# Reading an antibody interface with an HPt domain-containing protein

The target is an HPt domain-containing protein from Psychrosphaera, possibly just one domain of it. Its binding site is mostly helical, with a short loop, and mixes nonpolar side chains with polar and charged ones.

Target sequence: MKNTFCVDDLIMNFEGLPEVMLIDALESYCSEAQVYITELRSADLETSVRHAHSVKTMSKMVGARFMATICEEFEKTEGSGKVKKEHILAHWPEVKIEIETYVASLKY

Starting antibody Fv: VH: EVQLVESGGGLVQPGGSLRLSCAASGFTFSDYNMSWVRQAPGKGLEWVSVIASSGRTSYADSVKGRFTISRHNSKNTLYLQMNSLRAEDTAVYYCARLLFFSGVWGQGTTVTVSS VL: DIVMTQSPSFLSASVGDRVTITCRASQGISKALAWYQQKPGKAPKLLIYAASNLQSGVPSRFSGSGSGTEFTLTISSLQPEDFATYYCQQFYDPPPLTFGQGTKLEIK

Here is the predicted structure of the unmutated complex.
Amino acid sequence: MKNTFCVDDLIMNFEGLPEVMLIDALESYCSEAQVYITELRSADLETSVRHAHSVKTMSKMVGARFMATICEEFEKTEGSGKVKKEHILAHWPEVKIEIETYVASLKY
Amino acid sequence: EVQLVESGGGLVQPGGSLRLSCAASGFTFSDYNMSWVRQAPGKGLEWVSVIASSGRTSYADSVKGRFTISRHNSKNTLYLQMNSLRAEDTAVYYCARLLFFSGVWGQGTTVTVSS
Amino acid sequence: DIVMTQSPSFLSASVGDRVTITCRASQGISKALAWYQQKPGKAPKLLIYAASNLQSGVPSRFSGSGSGTEFTLTISSLQPEDFATYYCQQFYDPPPLTFGQGTKLEIK
Repeated sequence: MKNTFCVDDLIMNFEGLPEVMLIDALESYCSEAQVYITELRSADLETSVRHAHSVKTMSKMVGARFMATICEEFEKTEGSGKVKKEHILAHWPEVKIEIETYVASLKY
Repeated sequence: EVQLVESGGGLVQPGGSLRLSCAASGFTFSDYNMSWVRQAPGKGLEWVSVIASSGRTSYADSVKGRFTISRHNSKNTLYLQMNSLRAEDTAVYYCARLLFFSGVWGQGTTVTVSS
Repeated sequence: DIVMTQSPSFLSASVGDRVTITCRASQGISKALAWYQQKPGKAPKLLIYAASNLQSGVPSRFSGSGSGTEFTLTISSLQPEDFATYYCQQFYDPPPLTFGQGTKLEIK
């Protein structure tokens, strides 16, 4: 079972946030992680590992737990383990939609 | 690639007006809060104003009532209307997208308020 | 408004030195602090987000620490290209997103 997104992690990491900053953090995550994900598709291994590290760090911070887990495994094994970059690429749309849906619920 | 390009700076007399523009590209402009930050010669960075994706605005006390931030989402453009300019408004004005995980700035446009 | 106070305002150091710059917030901001580097005639560049996380492409000699009201930026082995002014910025409670007054670092 995937724990794809838990916003309470973000709230706890920053000891509570005003709703405006919660929205900003989640939108920033979606924007910045999307850049790394887009580049990941054609990146060489060295670059892919660095991108996975960046996505992992942001994912842990906002509570994108499964993304953080698969990025960490890919980084640790440098792609030689069970988790391949295609797993990261495939999961990204799921977590992005979940986060965007949550952000929309805060705005309406 | 995210880019912000300011324009509209210049020399103006005290009491005058200027309108600054910032052309944004490389991201979905309407989704993000956008800020103006200024820097007087030899001084530090001073936040001036923000406009939220919702259209809500906020201003530094030093510019309230004189400056108006606005955006045109379909043109990907941020604006700063500056009225009743004073010598202390002399600065480089930066357009910025200041986010939790990133900060992107334009190159700045210079406003000089002098007789 | 949250006031950010940096110290020192001016620092002179030699290549290879370890340099520490501090930033104090007037109230608790958790980890909602960024560090920027600005070279003469250029726009600021983000170095550290969320108090301790290196932005992509930033050399590993830069590090950040702190939470609450006290934060530090450390350069472990100063390089000639590190000549710049450094700013902290809070994003805990906008508006306003306030900056420290800056620390000018000169290389001896």

All structures and binding outcomes here come from computation, not measurement. Numbering runs sequentially along each chain, and binder residues are marked heavy or light. Each mutant is built on and compared with the best design so far, called the current lead.

## 1. Heavy Asp31His and Phe101Val

Heavy Asp31 only grazes target Glu27. Heavy Phe101, in CDR-H3, lies against target Ser28, Tyr29, Met58, Met61 and Val62. What happens when they become histidine and valine, respectively?

Result: Predicted binding is far weaker, and the starting design stays. No reliable pose emerges. Valine may be too short for this largely nonpolar patch, though neither mutation is tested alone.

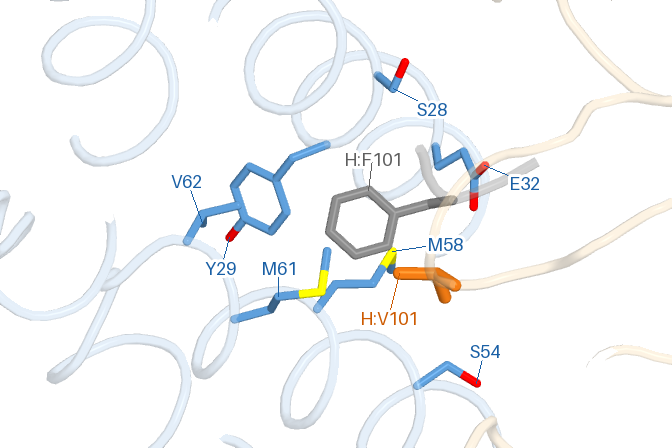
Heavy Phe101Val near target Tyr29, Met58 and Met61, with the old side chain gray, the new one orange and target residues blue. These views use one predicted model apiece and draw its polar contacts as dashes; the discussion ignores those that don't recur across predictions.

## 2. Heavy Tyr32Ile, light Tyr49Leu and Tyr92Asp

Heavy Tyr32 hydrogen-bonds to target Ser31, and light Tyr49 brushes target Thr57, Met58 and Met61. Light Tyr92 rests on target Leu17 and hydrogen-bonds to the Gly16 backbone. How does replacing all three tyrosines play out?

Result: The mutant ranks far worse and is dropped. It cannot be placed with confidence. Lost rings and hydrogen bonds are plausible causes, but their shares are unknown.

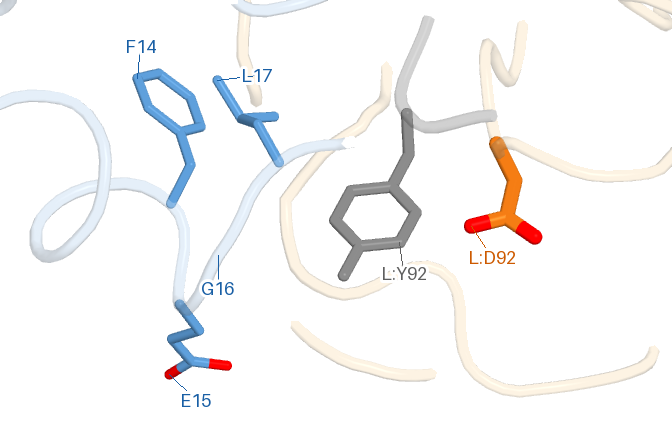
Light Tyr92Asp, overlaid on the earlier design's pose, beside target Gly16 and Leu17.

## 3. Heavy Ser53Lys

Heavy Ser53, in CDR-H2, hardly reaches target Lys107. What does a long, positively charged lysine do here?

Result: Predicted binding is about the same, so the current lead stands. The lysine forms a salt bridge with target Glu27, whose benefit may be offset by the cost of shedding water and restraining a flexible side chain.

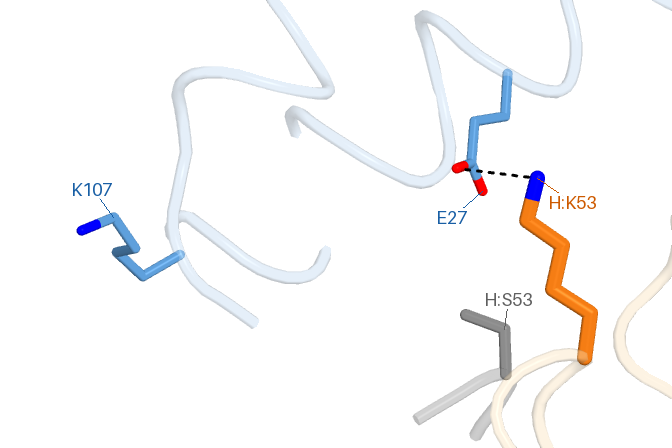
Heavy Ser53Lys with target Glu27 and Lys107.

## 4. Light Ser30Gly

Light Ser30, in CDR-L1, touches target Phe14 and Glu15 and hydrogen-bonds to the Phe14 backbone. What follows from removing its side chain?

Result: The mutant is predicted to bind more weakly and is set aside. Glycine makes no lasting contact, and heavy Phe100 loses target Met21, although light Tyr92 gains target Pro18. In this setting, the losses seem to outweigh the gain.

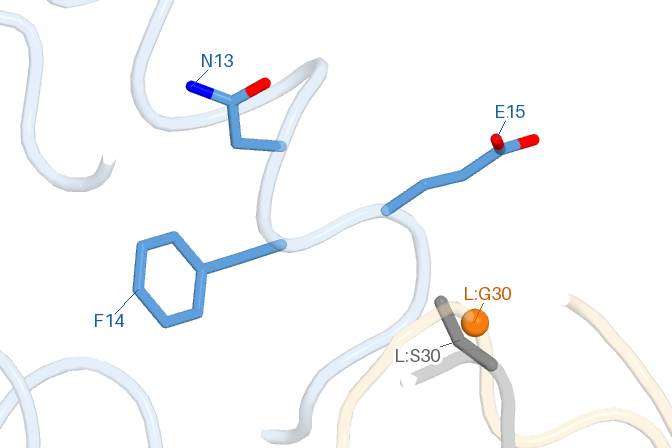
Light Ser30Gly beside target Asn13, Phe14 and Glu15.

## 5. Light Ala50Asn

Light Ala50, in CDR-L2, sits against target Phe14 and Met61. How does a larger, polar asparagine fare?

Result: It underperforms in silico, and alanine stays. The pose is uncertain, but an amide may be too bulky or too polar for these nonpolar neighbors.

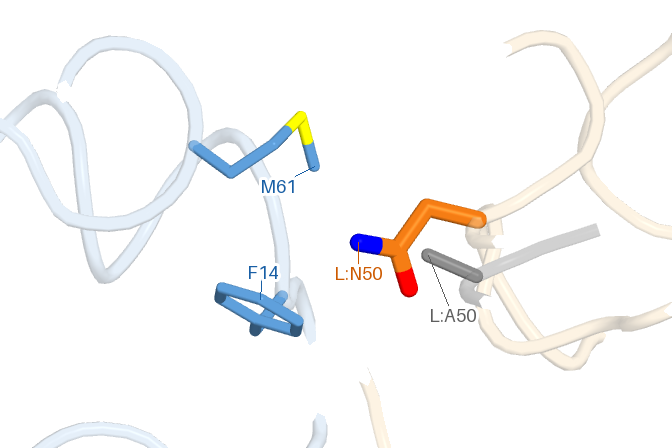
Light Ala50Asn with target Phe14 and Met61.

## 6. Heavy Phe100Tyr and light Ser30Thr

Heavy Phe100 nestles among target Phe14, Leu17, Met21 and Ala25, while light Ser30 meets target Phe14 and Glu15. What comes of adding a hydroxyl to the first and a methyl to the second?

Result: Predicted binding is much weaker, and neither mutation is kept. No dependable pose is found. Burying a hydroxyl among nonpolar residues could be costly, but the threonine may also contribute.

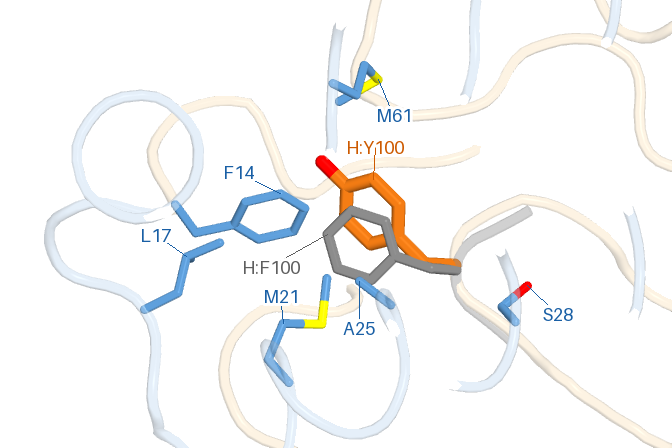
Heavy Phe100Tyr among target Phe14, Leu17, Met21 and Ala25.

## 7. Heavy Tyr32Arg and Ser102Thr, light Ala50Arg

Heavy Tyr32 contacts target Glu27 and Ser31, heavy Ser102 hydrogen-bonds to target Glu32, and light Ala50 touches target Phe14 and Met61. How does the site receive two arginines and a threonine?

Result: The combination ranks far worse and is discarded. Its pose is unresolved. Crowding at light position 50 would agree with the asparagine result, though any of the three mutations could be responsible.

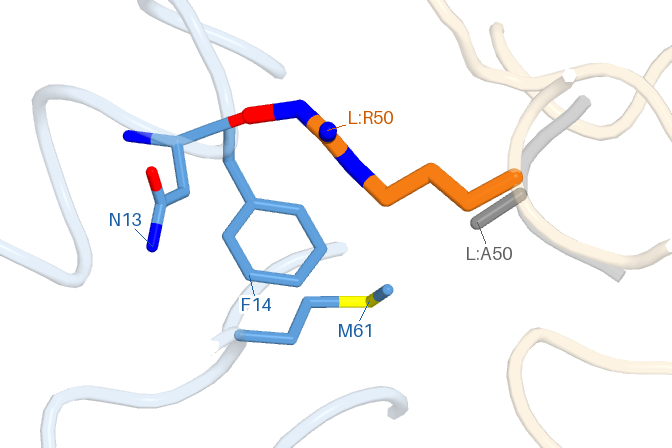
Light Ala50Arg near target Asn13, Phe14 and Met61.

## 8. Heavy Asp31Asn and Leu99Thr

Heavy Asp31 skims target Glu27, and heavy Leu99, in CDR-H3, leans on target Ser28. What if the first loses its charge and the second becomes small and polar?

Result: This mutant is predicted to bind more tightly and becomes the current lead. Heavy Thr99 touches and hydrogen-bonds to target Glu32, while heavy Asn31 just reaches target Ser31. Light Ser30 gives up its bond to target Phe14 and its packing against Glu15. The new hydrogen bond may help, as may less negative charge near an acidic helix, but the two cannot be separated.

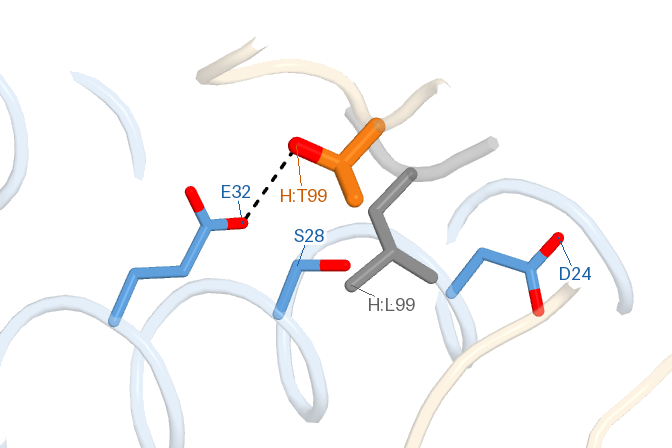
Heavy Leu99Thr with target Asp24, Ser28 and Glu32.

## 9. Heavy Phe101Ile and light Ser30Ile

Heavy Phe101 now contacts target Ala25 alongside its earlier partners. Light Ser30 touches target Phe14 and hydrogen-bonds to the Glu15 backbone. What does isoleucine at both positions bring?

Result: The mutant underperforms by a wide margin in silico, leaving the current lead in place. There is no trustworthy pose. Isoleucine cannot supply serine's hydroxyl, and its branched shape may substitute poorly for a flat ring.

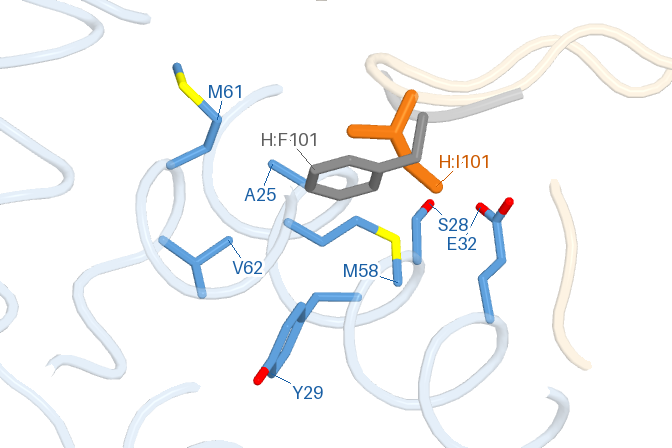
Heavy Phe101Ile, overlaid on the earlier design's pose, near target Ala25, Tyr29 and Met58.

## 10. Heavy Asn33Leu and light Asp93Ser

Heavy Asn33, in CDR-H1, scarcely meets target Asp24, and light Asp93, in CDR-L3, has no consistent target partner. What effect do leucine and serine have there?

Result: Predicted binding is far weaker, so both are dropped. The new residues engage the target as little as the old ones. Elsewhere, heavy Thr99 loses its hydrogen bond to target Glu32, and light Tyr49 settles against target Met61. These shifts do not readily explain so large a fall.

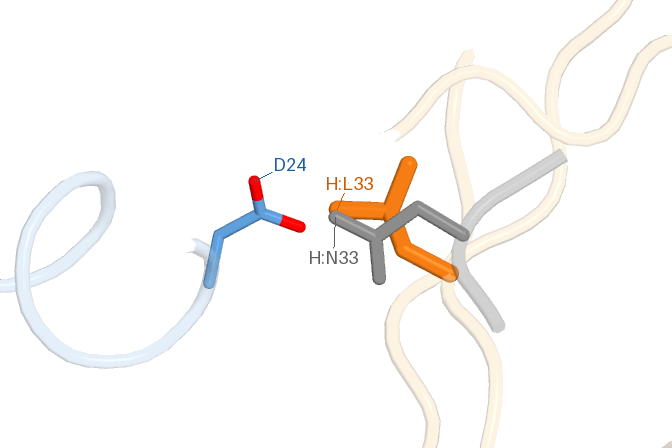
Heavy Asn33Leu beside target Asp24.

## 11. Heavy Phe101Trp

Heavy Phe101 is surrounded by target Ala25, Ser28, Tyr29, Met58, Met61 and Val62. How does the larger tryptophan compare?

Result: It ranks far better and gives the new current lead. Tryptophan keeps those neighbors, reaches target Phe14 and Glu32, and hydrogen-bonds to target Ser28 and the Ala25 backbone. Light Ser56 also gains a hydrogen bond to the target Arg50 backbone. This mutation alone earns the credit, probably because its indole fills the space more fully and offers an NH donor.

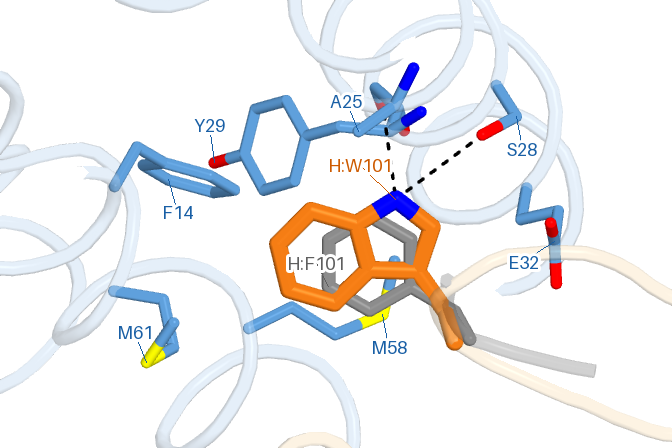
Heavy Phe101Trp among target Phe14, Ala25, Ser28, Tyr29 and Met58.

## 12. Light Pro94Ile

Light Pro94, in CDR-L3, rests against target Met21. What changes with isoleucine?

Result: The ranking is essentially unchanged, and proline stays. Isoleucine touches the same methionine, suggesting that either nonpolar side chain serves.

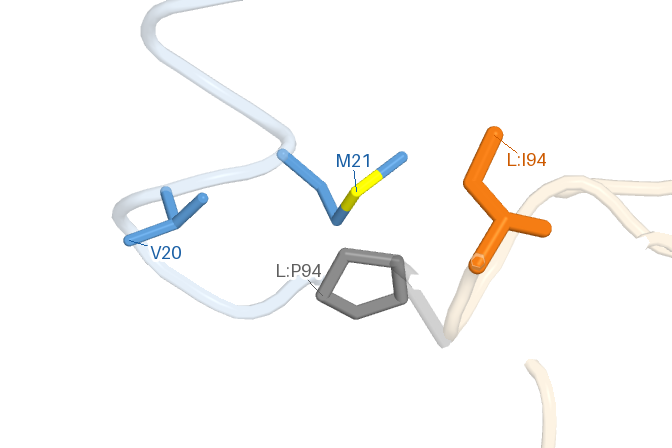
Light Pro94Ile with target Val20 and Met21.

## 13. Heavy Trp101Leu and light Tyr92Arg

Heavy Trp101 spans the patch around target Tyr29 and Met58. Light Tyr92 covers target Leu17 and Pro18 and hydrogen-bonds to the Gly16 backbone. Where do leucine and arginine take the design?

Result: The mutant is predicted to bind far more weakly and is not kept. No clear pose emerges. Both positions lose an aromatic ring, as in earlier poorly ranked mutants, but neither loss is isolated.

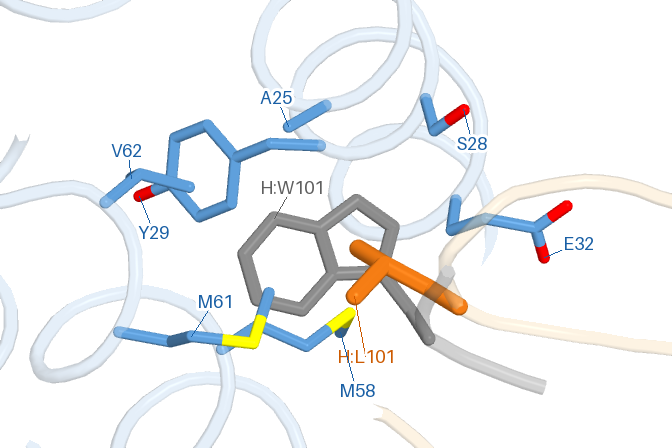
Heavy Trp101Leu near target Ala25, Tyr29, Met58 and Met61.

## 14. Light Pro94Ala

Light Pro94 still lies against target Met21. What about a smaller alanine?

Result: Predicted binding holds about level, and the current lead is retained. Alanine also reaches target Met21, so side-chain size appears to matter little here.

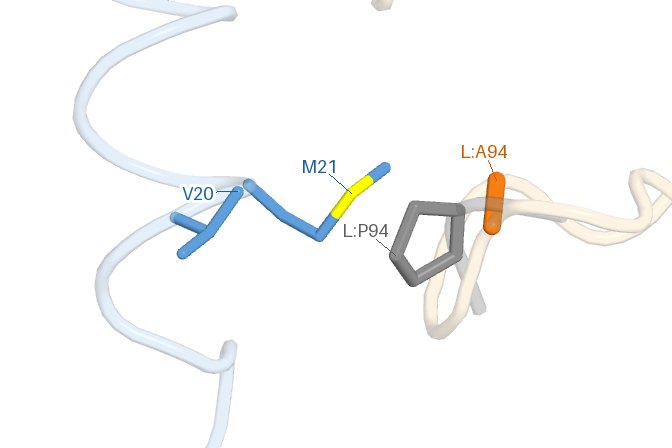
Light Pro94Ala with target Val20 and Met21.

## 15. Heavy Ser53Lys, light Ser30Gly and Ala50Gly

Heavy Ser53 now has no stable target contact, light Ser30 hydrogen-bonds to the target Glu15 backbone, and light Ala50 touches target Met61. What do a lysine and two glycines do together?

Result: The mutant outperforms the current lead in silico and replaces it. Heavy Lys53 forms a salt bridge with target Glu27, light Gly30 grazes target Glu15, and light Gly50 has no persistent contact. Light Asn53 now meets target Met61, perhaps given room by light Gly50. Earlier, heavy Ser53Lys alone is neutral and light Ser30Gly alone ranks worse, so the gain could come from light Ala50Gly, the combination or the changed background.

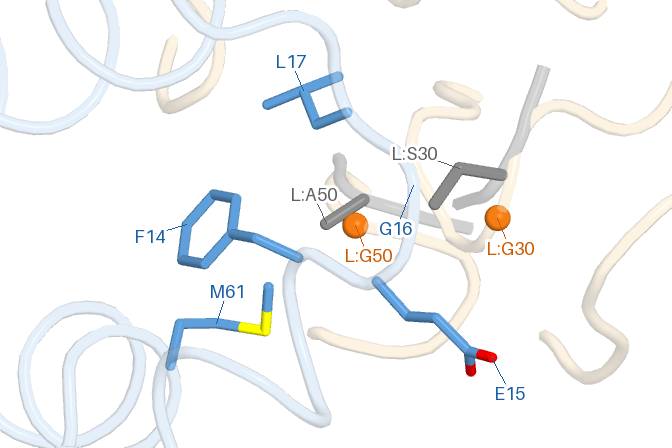
Light Ser30Gly and Ala50Gly with target Phe14, Glu15 and Met61.

## What does this target want from a binder?

Mutant 15 is the best design overall, ranking far better than the start, with a confidently predicted interface. It carries heavy Asp31Asn, Ser53Lys, Leu99Thr and Phe101Trp, plus light Ser30Gly and Ala50Gly.

Final sequence: VH: EVQLVESGGGLVQPGGSLRLSCAASGFTFSNYNMSWVRQAPGKGLEWVSVIAKSGRTSYADSVKGRFTISRHNSKNTLYLQMNSLRAEDTAVYYCARLTFWSGVWGQGTTVTVSS VL: DIVMTQSPSFLSASVGDRVTITCRASQGIGKALAWYQQKPGKAPKLLIYGASNLQSGVPSRFSGSGSGTEFTLTISSLQPEDFATYYCQQFYDPPPLTFGQGTKLEIK

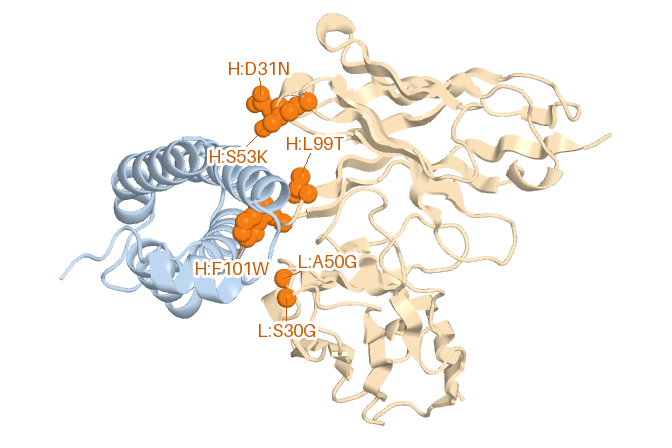
The whole final complex, with the target pale blue, the binder pale orange and side chains that differ from the start as orange spheres.

Most clearly, the predictions favor tryptophan at heavy 101, combining broad packing around target Phe14, Tyr29, Met58 and Met61 with hydrogen bonds. The best design also retains heavy Phe100 against target Phe14, Ala25 and Met61, and light Tyr92 along the target loop from Gly16 to Pro18.

Along the acidic helix, they favor polar and positive partners. Heavy Arg97, Thr99 and Ser102 engage target Glu32, heavy Asn33 hydrogen-bonds to target Asp24, and heavy Lys53 pairs with target Glu27, although that bridge brings no clear gain alone. Light 50 appears to suit a very small residue, light 94 accepts proline, isoleucine or alanine, and glycine at light 30 is supported only in combination.

The predictions argue against valine, isoleucine or leucine at heavy 101, charged residues at light 92, and larger polar residues at light 50. Of these, only asparagine at light 50 is tested alone, so the other cautions remain inferences from combined mutations.